Changes to a minibinder against OsmC, one step at a time

The target is the osmotically inducible protein OsmC, from an unclassified member of Candidatus Omnitrophota.

Target sequence: MALEVEIRYLEGEKFEIKSLKSGAKAYIDIRREEGYIPSTPNSSELFLASIGGCVMYYAKLYLVNAGIKFDKLKVRVSGEWTKQPVLMIKDIKVKISTDAELRDRKQAFLRFVHNCPVHNTIINTKEIKIEMEE

Starting binder sequence: QDFDDLSEEELKEMLRQMSAQMEDAIAELEKMLEETENEEQKAVMEDFIRMLKNFLKKAEKVINSGDEEEMMMLIQQMQALLEGAMEEIEKLNQ

The predicted pose of the binder on its target:
Amino acid sequence: MALEVEIRYLEGEKFEIKSLKSGAKAYIDIRREEGYIPSTPNSSELFLASIGGCVMYYAKLYLVNAGIKFDKLKVRVSGEWTKQPVLMIKDIKVKISTDAELRDRKQAFLRFVHNCPVHNTIINTKEIKIEMEE
Amino acid sequence: QDFDDLSEEELKEMLRQMSAQMEDAIAELEKMLEETENEEQKAVMEDFIRMLKNFLKKAEKVINSGDEEEMMMLIQQMQALLEGAMEEIEKLNQ
């Protein structure tokens, strides 16, 4: 069972994302220029968004399936650029904000959310292989 | 077995087995709920019972019409939910 996306060069600093299963499309824009306002996130922001999206899905799963009502559910993801040991994003933090009445259920809620597969992938991945396709 | 090598029918069988475990967990929680007087503990048990029941409904749908990715995701979610429920039950027995 494989997840597969394709990133295709378009022009300049803009790339197309395509889900090979569904055909759904999105875009990456890494262009940096004074006065330019990108219409889509850059690759590092999409990395953070993938974490936030997965956390959001598990948070929503818990609240809806437990029958806990809410009008507001937000996930904010942040990180810091570092050069040590290499150029990377460190100290990734995920903050969940909601008007849901969790009371004594906060720990159970957070424990469930920590099972999101993107979080698990980051914590457990040791290697990403990069190869040329012949 | 590893998910990577599982056929569609093997994934369906895992979902059926997970569903049976969830039915057992629901029965145990409902029994504990009848014997519990603490309102805070009752609320937690009721949440888990509701979640387990809703996931059982999801499993029926996914077995009948889901693809392999949906089945794998649901198996993981059901495993995570069962583990969380058992941990909370252990806390309530202390």

Every structure and every effect described here is computed by a model, and none has been tested at the bench.

The first step is R50N, in the binder's helix 2. It leaves the predicted chance of binding about where it was, so the starting design remains the running best. The change swaps a long, positively charged side chain for a short, neutral, polar one. The model can't settle on a way to dock either version, so there are no contacts to explain the result, and it says little about what position 50 does at an interface.

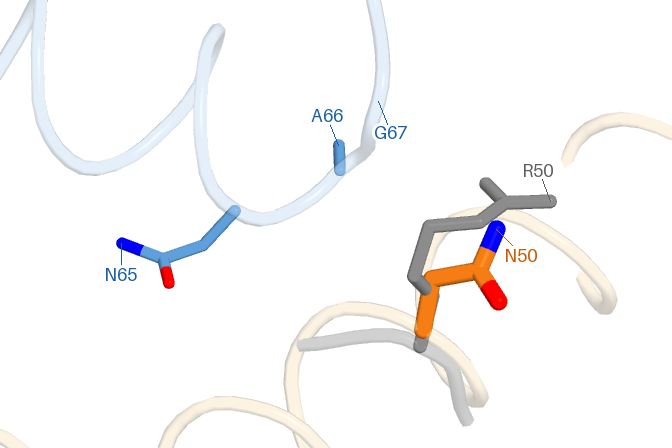
Close-up of R50N, with the old side chain in gray, the new one in orange and the target's N65, A66 and G67 in blue. In every panel, a dashed line is a polar contact in that particular model; the text follows the consensus of the predictions, so the two can differ.

Next come two changes in helix 2, M51V + N54G. The pair is less likely to bind, by the model, and is not kept. Valine is shorter than methionine, and glycine has no side chain at all, so both positions lose reach. That loss may matter, but neither design is docked with confidence, and the two changes can't be told apart.

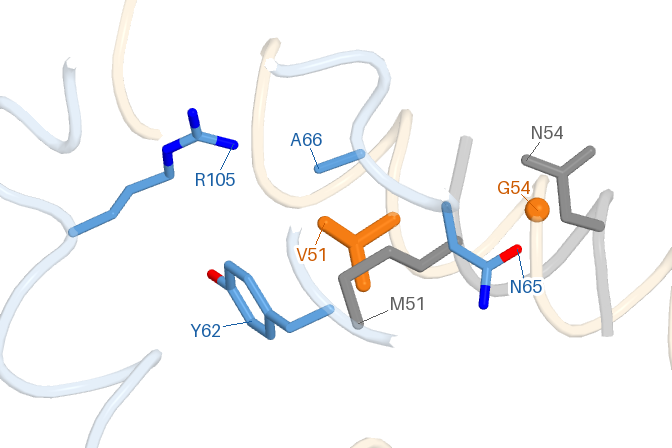
Close-up of M51V + N54G, with the target's Y62, N65, A66 and R105.

D47F + D67W puts an aromatic ring in place of an aspartate at two sites, one in helix 2 and one in the loop before helix 3. The model rates this design less likely to bind, and the running best stays as it was. Two negative charges are gone and two bulky, mostly apolar groups have arrived. With no trustworthy docked structure before or after, the contacts can't say which change hurts, or how.

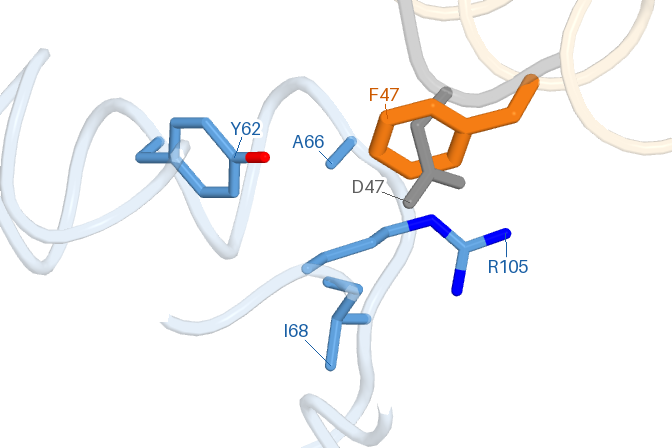
Close-up of D47F, with the target's Y62, A66, I68 and R105.

The next step is E87M, in helix 3. This design is more likely to bind, by the model, and becomes the running best. It is also the first to be docked with confidence, and M87 lies against the target's R111. Charge can't account for the gain, since a glutamate would suit an arginine. A likelier reason is that methionine's long, flexible, apolar side chain can rest along the carbon part of the arginine.

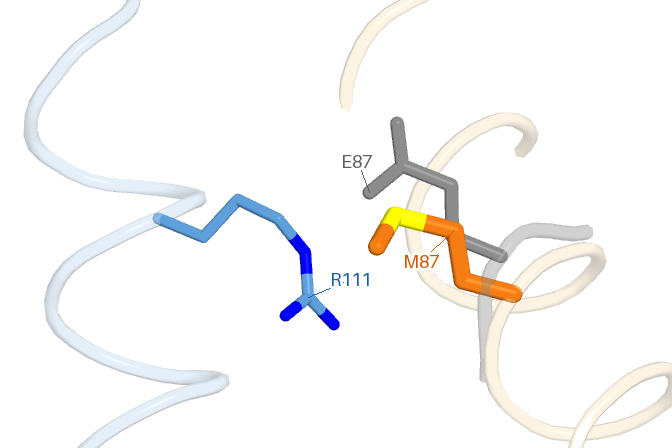
Close-up of E87M, with the target's R111.

D47Y + Q76M changes one residue in helix 2 and one in helix 3. The prediction falls a long way: the pair is far less likely to bind, and E87M stays the running best. In that design, D47 forms a salt bridge with the target's R105, hydrogen-bonds to Y62 and touches A66, while Q76 hydrogen-bonds to Y58 and to the backbone of N115. With both residues replaced, the confident docking is gone. Tyrosine has no negative charge to offer R105, and methionine can't replace the hydrogen bonds of glutamine, so either change could be to blame.

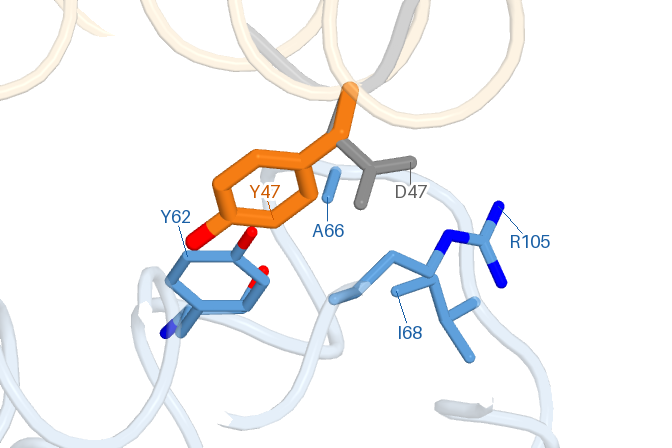
Close-up of D47Y laid onto the earlier design's pose, with the target's Y62, A66, I68 and R105.

E39P + K91Y places a proline in helix 2 and a tyrosine in helix 3. Together they make the design far more likely to bind, by the model, and it becomes the running best. Neither original residue has a lasting contact with the target. Afterwards Y91 rests on the target's R111, and P39 just grazes D104. An aromatic ring is a good partner for an arginine, whereas a lysine would bring a second positive charge, which probably favors the tyrosine. The whole binder also shifts: D2 now meets M1, D4 meets K21 and V44 meets A108, while F48 leaves A108 and E69 loses M1 and its salt bridge with K21. The credit can't be divided between the two changes.

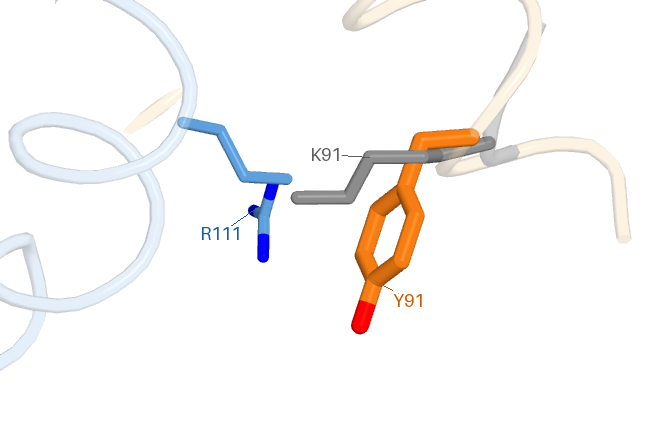
Close-up of K91Y, with the old binder laid onto the new pose and the target's R111.

D47T returns to helix 2 with a smaller, uncharged side chain. It is far less likely to bind, by the model, and is dropped. In the running best, D47 pairs its charge with the target's R105, hydrogen-bonds to Y62 and touches A66. T47 still lies against A66 and R105 and even hydrogen-bonds to R105, but the salt bridge and the contacts with Y62 are gone. The missing negative charge is the likeliest reason, though E88, in helix 3, also loses its contact with A108.

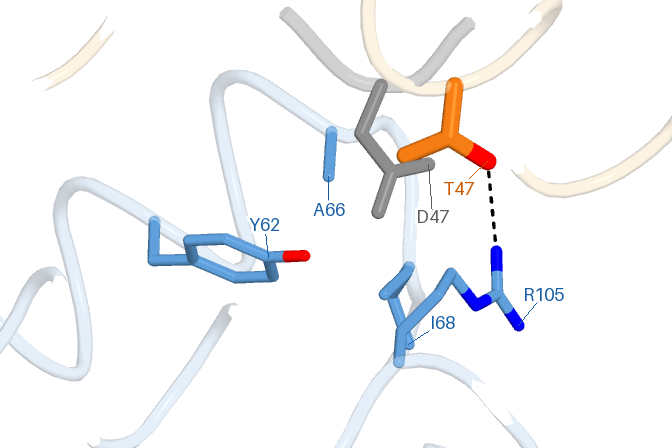
Close-up of D47T, with the target's Y62, A66, I68 and R105.

D2N + V44A pairs a change in the binder's first loop with one in helix 2. The result is far less likely to bind, according to the model, and the running best is unchanged. D2 had touched the target's M1 and shared a backbone-to-backbone hydrogen bond with it; N2 has no lasting contact. V44 had filled space against R105 and A108, and the smaller A44 meets R103 and R105 instead. The binder moves, and the contacts of D4 with K21 and of E40 with D104 go too. Lost apolar bulk at position 44 may contribute, but the step doesn't separate it from the loss of charge at position 2.

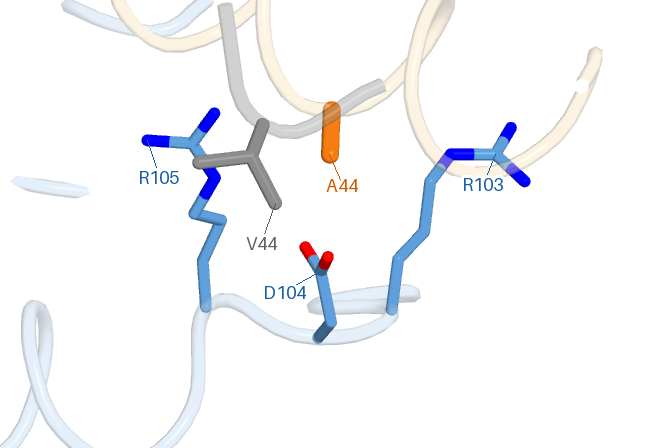
Close-up of V44A, with the old binder laid onto the new pose and the target's R103, D104 and R105.

L81M exchanges one apolar side chain for another in helix 3. The model sees no real difference in the chance of binding, so the change is not carried forward. Both residues lie against the target's L61 and F112, and their similar size and character probably explain the tie. D47 loses its hydrogen bond to Y62 here without any clear cost, which hints that this bond is not what matters most about D47.

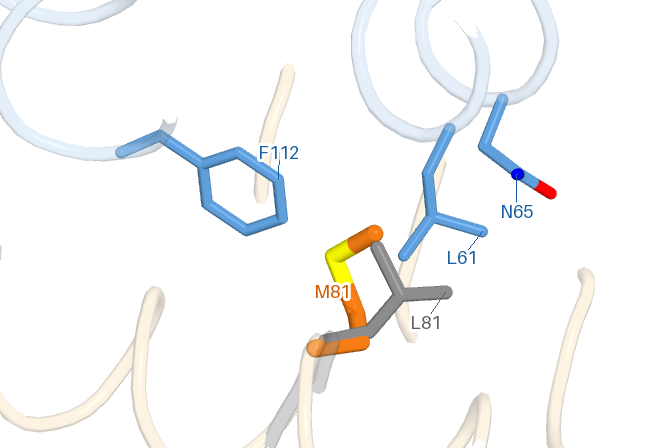
Close-up of L81M, with the target's L61, N65 and F112.

D4Q + E88A removes a negative charge from the first loop and another from helix 3. The design becomes far less likely to bind, by the model, and is set aside. D4 had touched the target's K21, and E88 had formed a salt bridge with R111 while resting on A108. Neither replacement keeps a steady contact, and the binder shifts. Losing acids that face basic residues is a reasonable explanation, but the two losses come together.

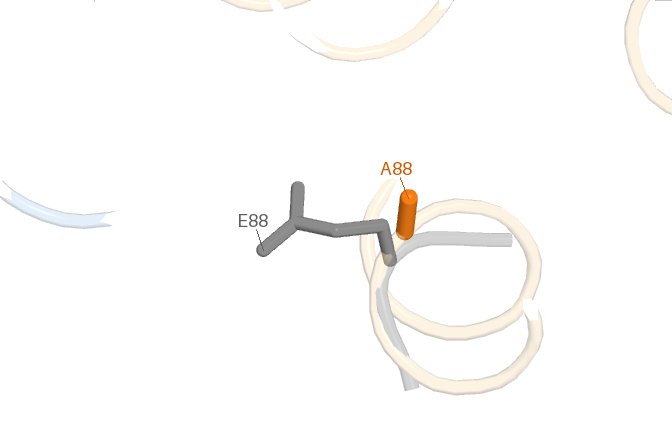
Close-up of E88A, with the old binder laid onto the new pose and no target residue near enough to be drawn.

R50T + E88L changes helix 2 and helix 3 at once. Again the prediction drops sharply, to far less likely to bind, and the running best holds. R50 had reached the backbone of the target's A66 with a hydrogen bond from its side chain, and E88 had paired with R111. Threonine is much shorter than arginine, and leucine has no charge, so both links are probably hard to replace. The model no longer docks the binder with confidence, and the blame can't be shared out.

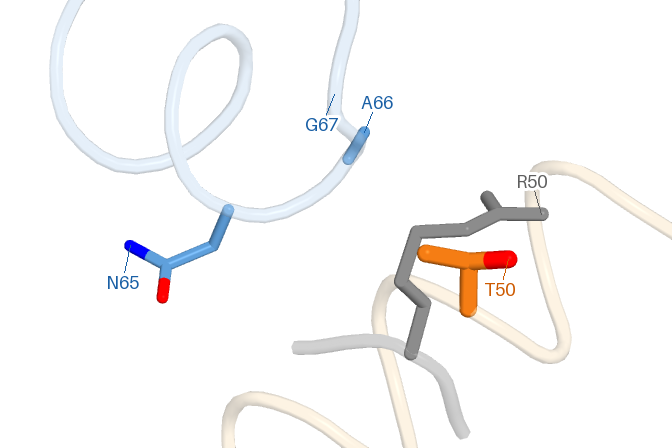
Close-up of R50T, with the target's N65, A66 and G67.

D5E lengthens an acidic side chain in the first loop and keeps its charge. The predicted chance of binding hardly moves, and the running best stays. D5 only brushes the target's M1, and E5 has no lasting contact, so there is little here to lose. The neighboring D4 also loses its contact with K21, again with no clear effect.

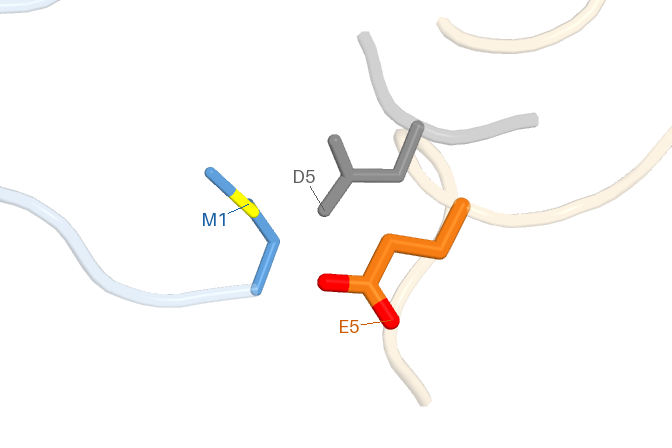
Close-up of D5E, with the target's M1.

D47W puts the largest aromatic side chain at position 47 in helix 2. The design is far less likely to bind, by the model, and is not kept. The aspartate's salt bridge with the target's R105, its hydrogen bond to Y62 and its contact with A66 all vanish along with the confident docking. Tryptophan is neutral and much bulkier, so it probably can't do the work of a small acid here.

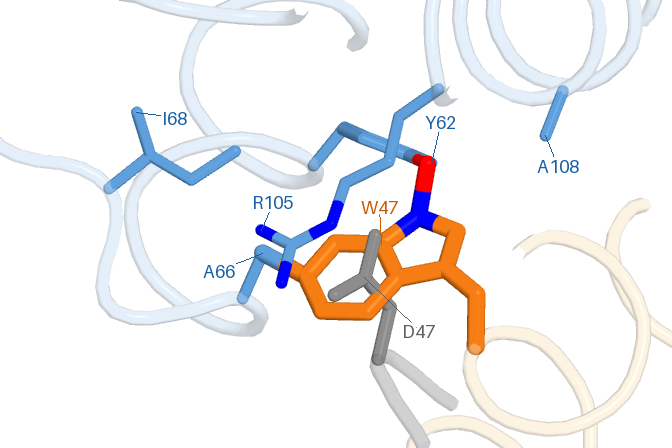
Close-up of D47W, with the target's Y62, A66, I68, R105 and A108.

F55I trims an aromatic ring to a smaller, branched apolar group near the end of helix 2. This one is more likely to bind, by the model, and becomes the running best. F55 had lain against the target's N65, which I55 hardly reaches, so the gain doesn't come from a better contact at position 55 itself. Less bulk may let its neighbors approach: M51 gains a backbone-to-backbone hydrogen bond with N65, L81 now touches N65, and A43 meets R105. In exchange, D2 loses M1 and E88 loses A108.

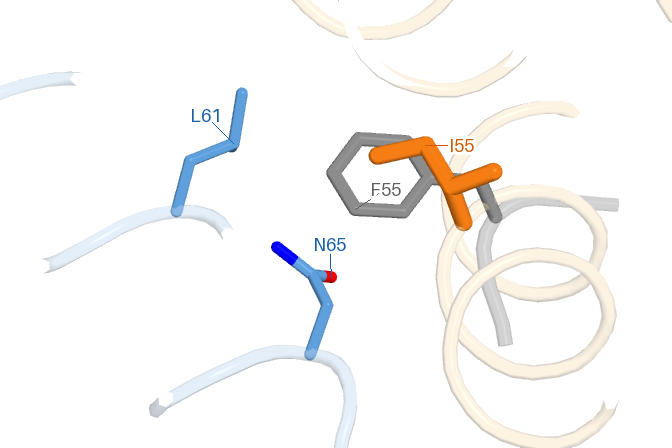
Close-up of F55I, with the target's L61 and N65.

A80I + L81I alters two neighboring residues in helix 3. The pair is more likely to bind, by the model, and is carried forward as the running best. A80 had touched only the target's Y58; the larger I80 lies among Y57, Y58, L61 and F112. I81 keeps N65 but gives up L61 and F112. The added apolar bulk at position 80, facing aromatic and aliphatic residues, is the likelier source of the gain, though the two changes are not tested apart. Elsewhere M51 reaches F112, Q77 hydrogen-bonds to Y57, and D2 forms a salt bridge with K21.

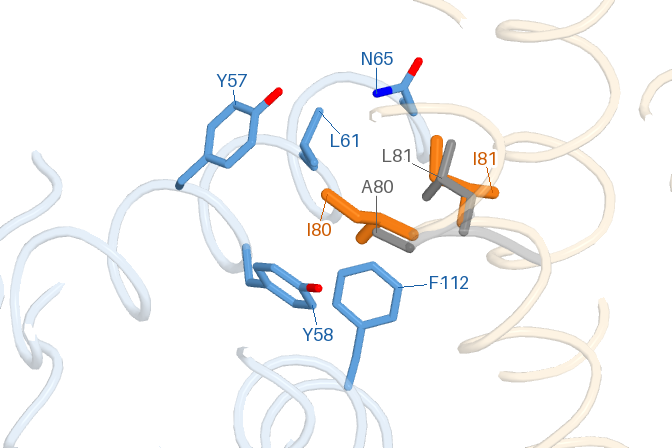
Close-up of A80I + L81I, with the target's Y57, Y58, L61, N65 and F112.

M45L, in helix 2, swaps similar apolar side chains. Its predicted chance of binding is about the same, and the running best stands. Neither residue has a lasting contact with the target, which fits the lack of effect. D2 loses its salt bridge with K21 in this model, and the prediction barely responds.

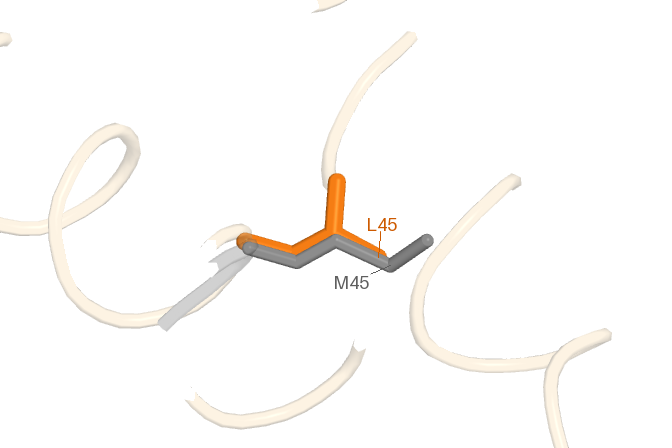
Close-up of M45L, with no target residue near enough to be drawn.

E35A + E83K removes one negative charge from helix 1 and reverses another in helix 3. By the model the design is neither more nor less likely to bind, so nothing is carried forward. Position 35 is away from the target, and position 83 merely skims N115 with either residue. The salt bridge between D2 and K21 is lost here as well, without a visible penalty.

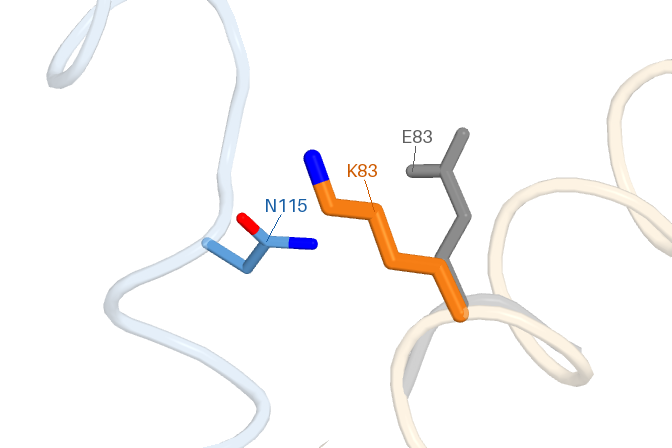
Close-up of E83K, with the target's N115.

D47Y is now made alone in helix 2. It is far less likely to bind, by the model, and the running best is kept. The aspartate's salt bridge with the target's R105, its hydrogen bond to Y62 and its contact with A66 disappear, and Y47 finds no lasting contact of its own. Both D2 and D4 lose their salt bridges with K21, and A43 leaves R105. This shows that tyrosine at position 47 is costly without any help from Q76M; a neutral ring probably can't replace the acid beside R105.

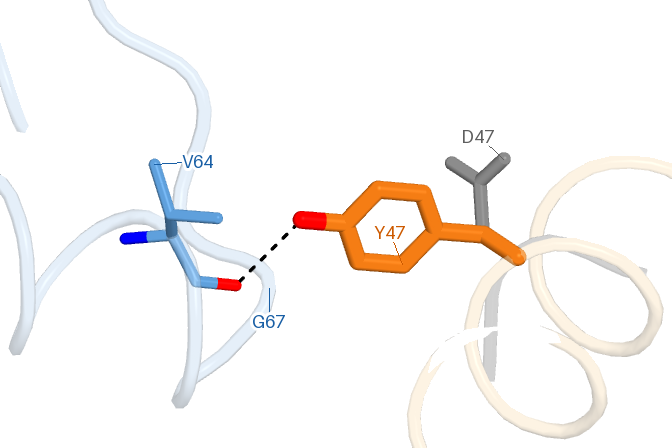
Close-up of D47Y, with the old binder laid onto the new pose and the target's V64 and G67.

The overall best is the design that carries E87M, E39P, K91Y, F55I, A80I and L81I. The model docks it with confidence and considers it far more likely to bind than the starting design.

Final binder sequence: QDFDDLSEEELKEMLRQMSAQMEDAIAELEKMLEETENPEQKAVMEDFIRMLKNILKKAEKVINSGDEEEMMMLIQQMQIILEGAMMEIEYLNQ

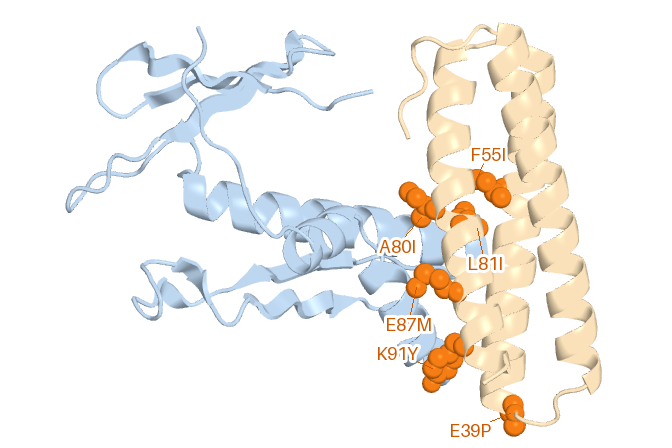
The whole final complex, with the target in pale blue, the binder in pale orange and the side chains that differ from the start as orange spheres.

What this target wants, as far as the predictions go, is a binder that matches acids to its basic residues and apolar side chains to its apolar and aromatic patch. The clearest position is 47, which faces R105, Y62 and A66. The predictions favor a small acid there: threonine, tryptophan and tyrosine each fail badly alone, even though threonine keeps some contact with R105. Position 88 also seems to want an acid, opposite R111, but alanine and leucine were tried there only alongside other changes. Acids at positions 2 and 4 can pair with K21, yet those contacts come and go with little effect, so they look helpful rather than decisive.

Position 80 faces Y57, Y58, L61 and F112, where a larger apolar side chain such as isoleucine appears to suit better than alanine. Position 81 accepts leucine or methionine equally well, and isoleucine works beside I80. M51 and F48 add apolar contact with Y62 and F112, and V44 does the same near A108; shrinking V44 is risky, though that rests on a paired change. At position 55, isoleucine is favored over the bulkier phenylalanine. Near R111 and N115, methionine at position 87 is favored over glutamate, and tyrosine at position 91 probably helps, with the proline at 39 sharing any credit.

For polar links, a long side chain at position 50 can reach the backbone of A66, and Q77 can reach Y57. The main things to avoid are neutral or bulky replacements at position 47 and, more tentatively, the loss of the acid at 88. Positions with little or no contact, such as 45 and 83, offer little to gain from the changes tried.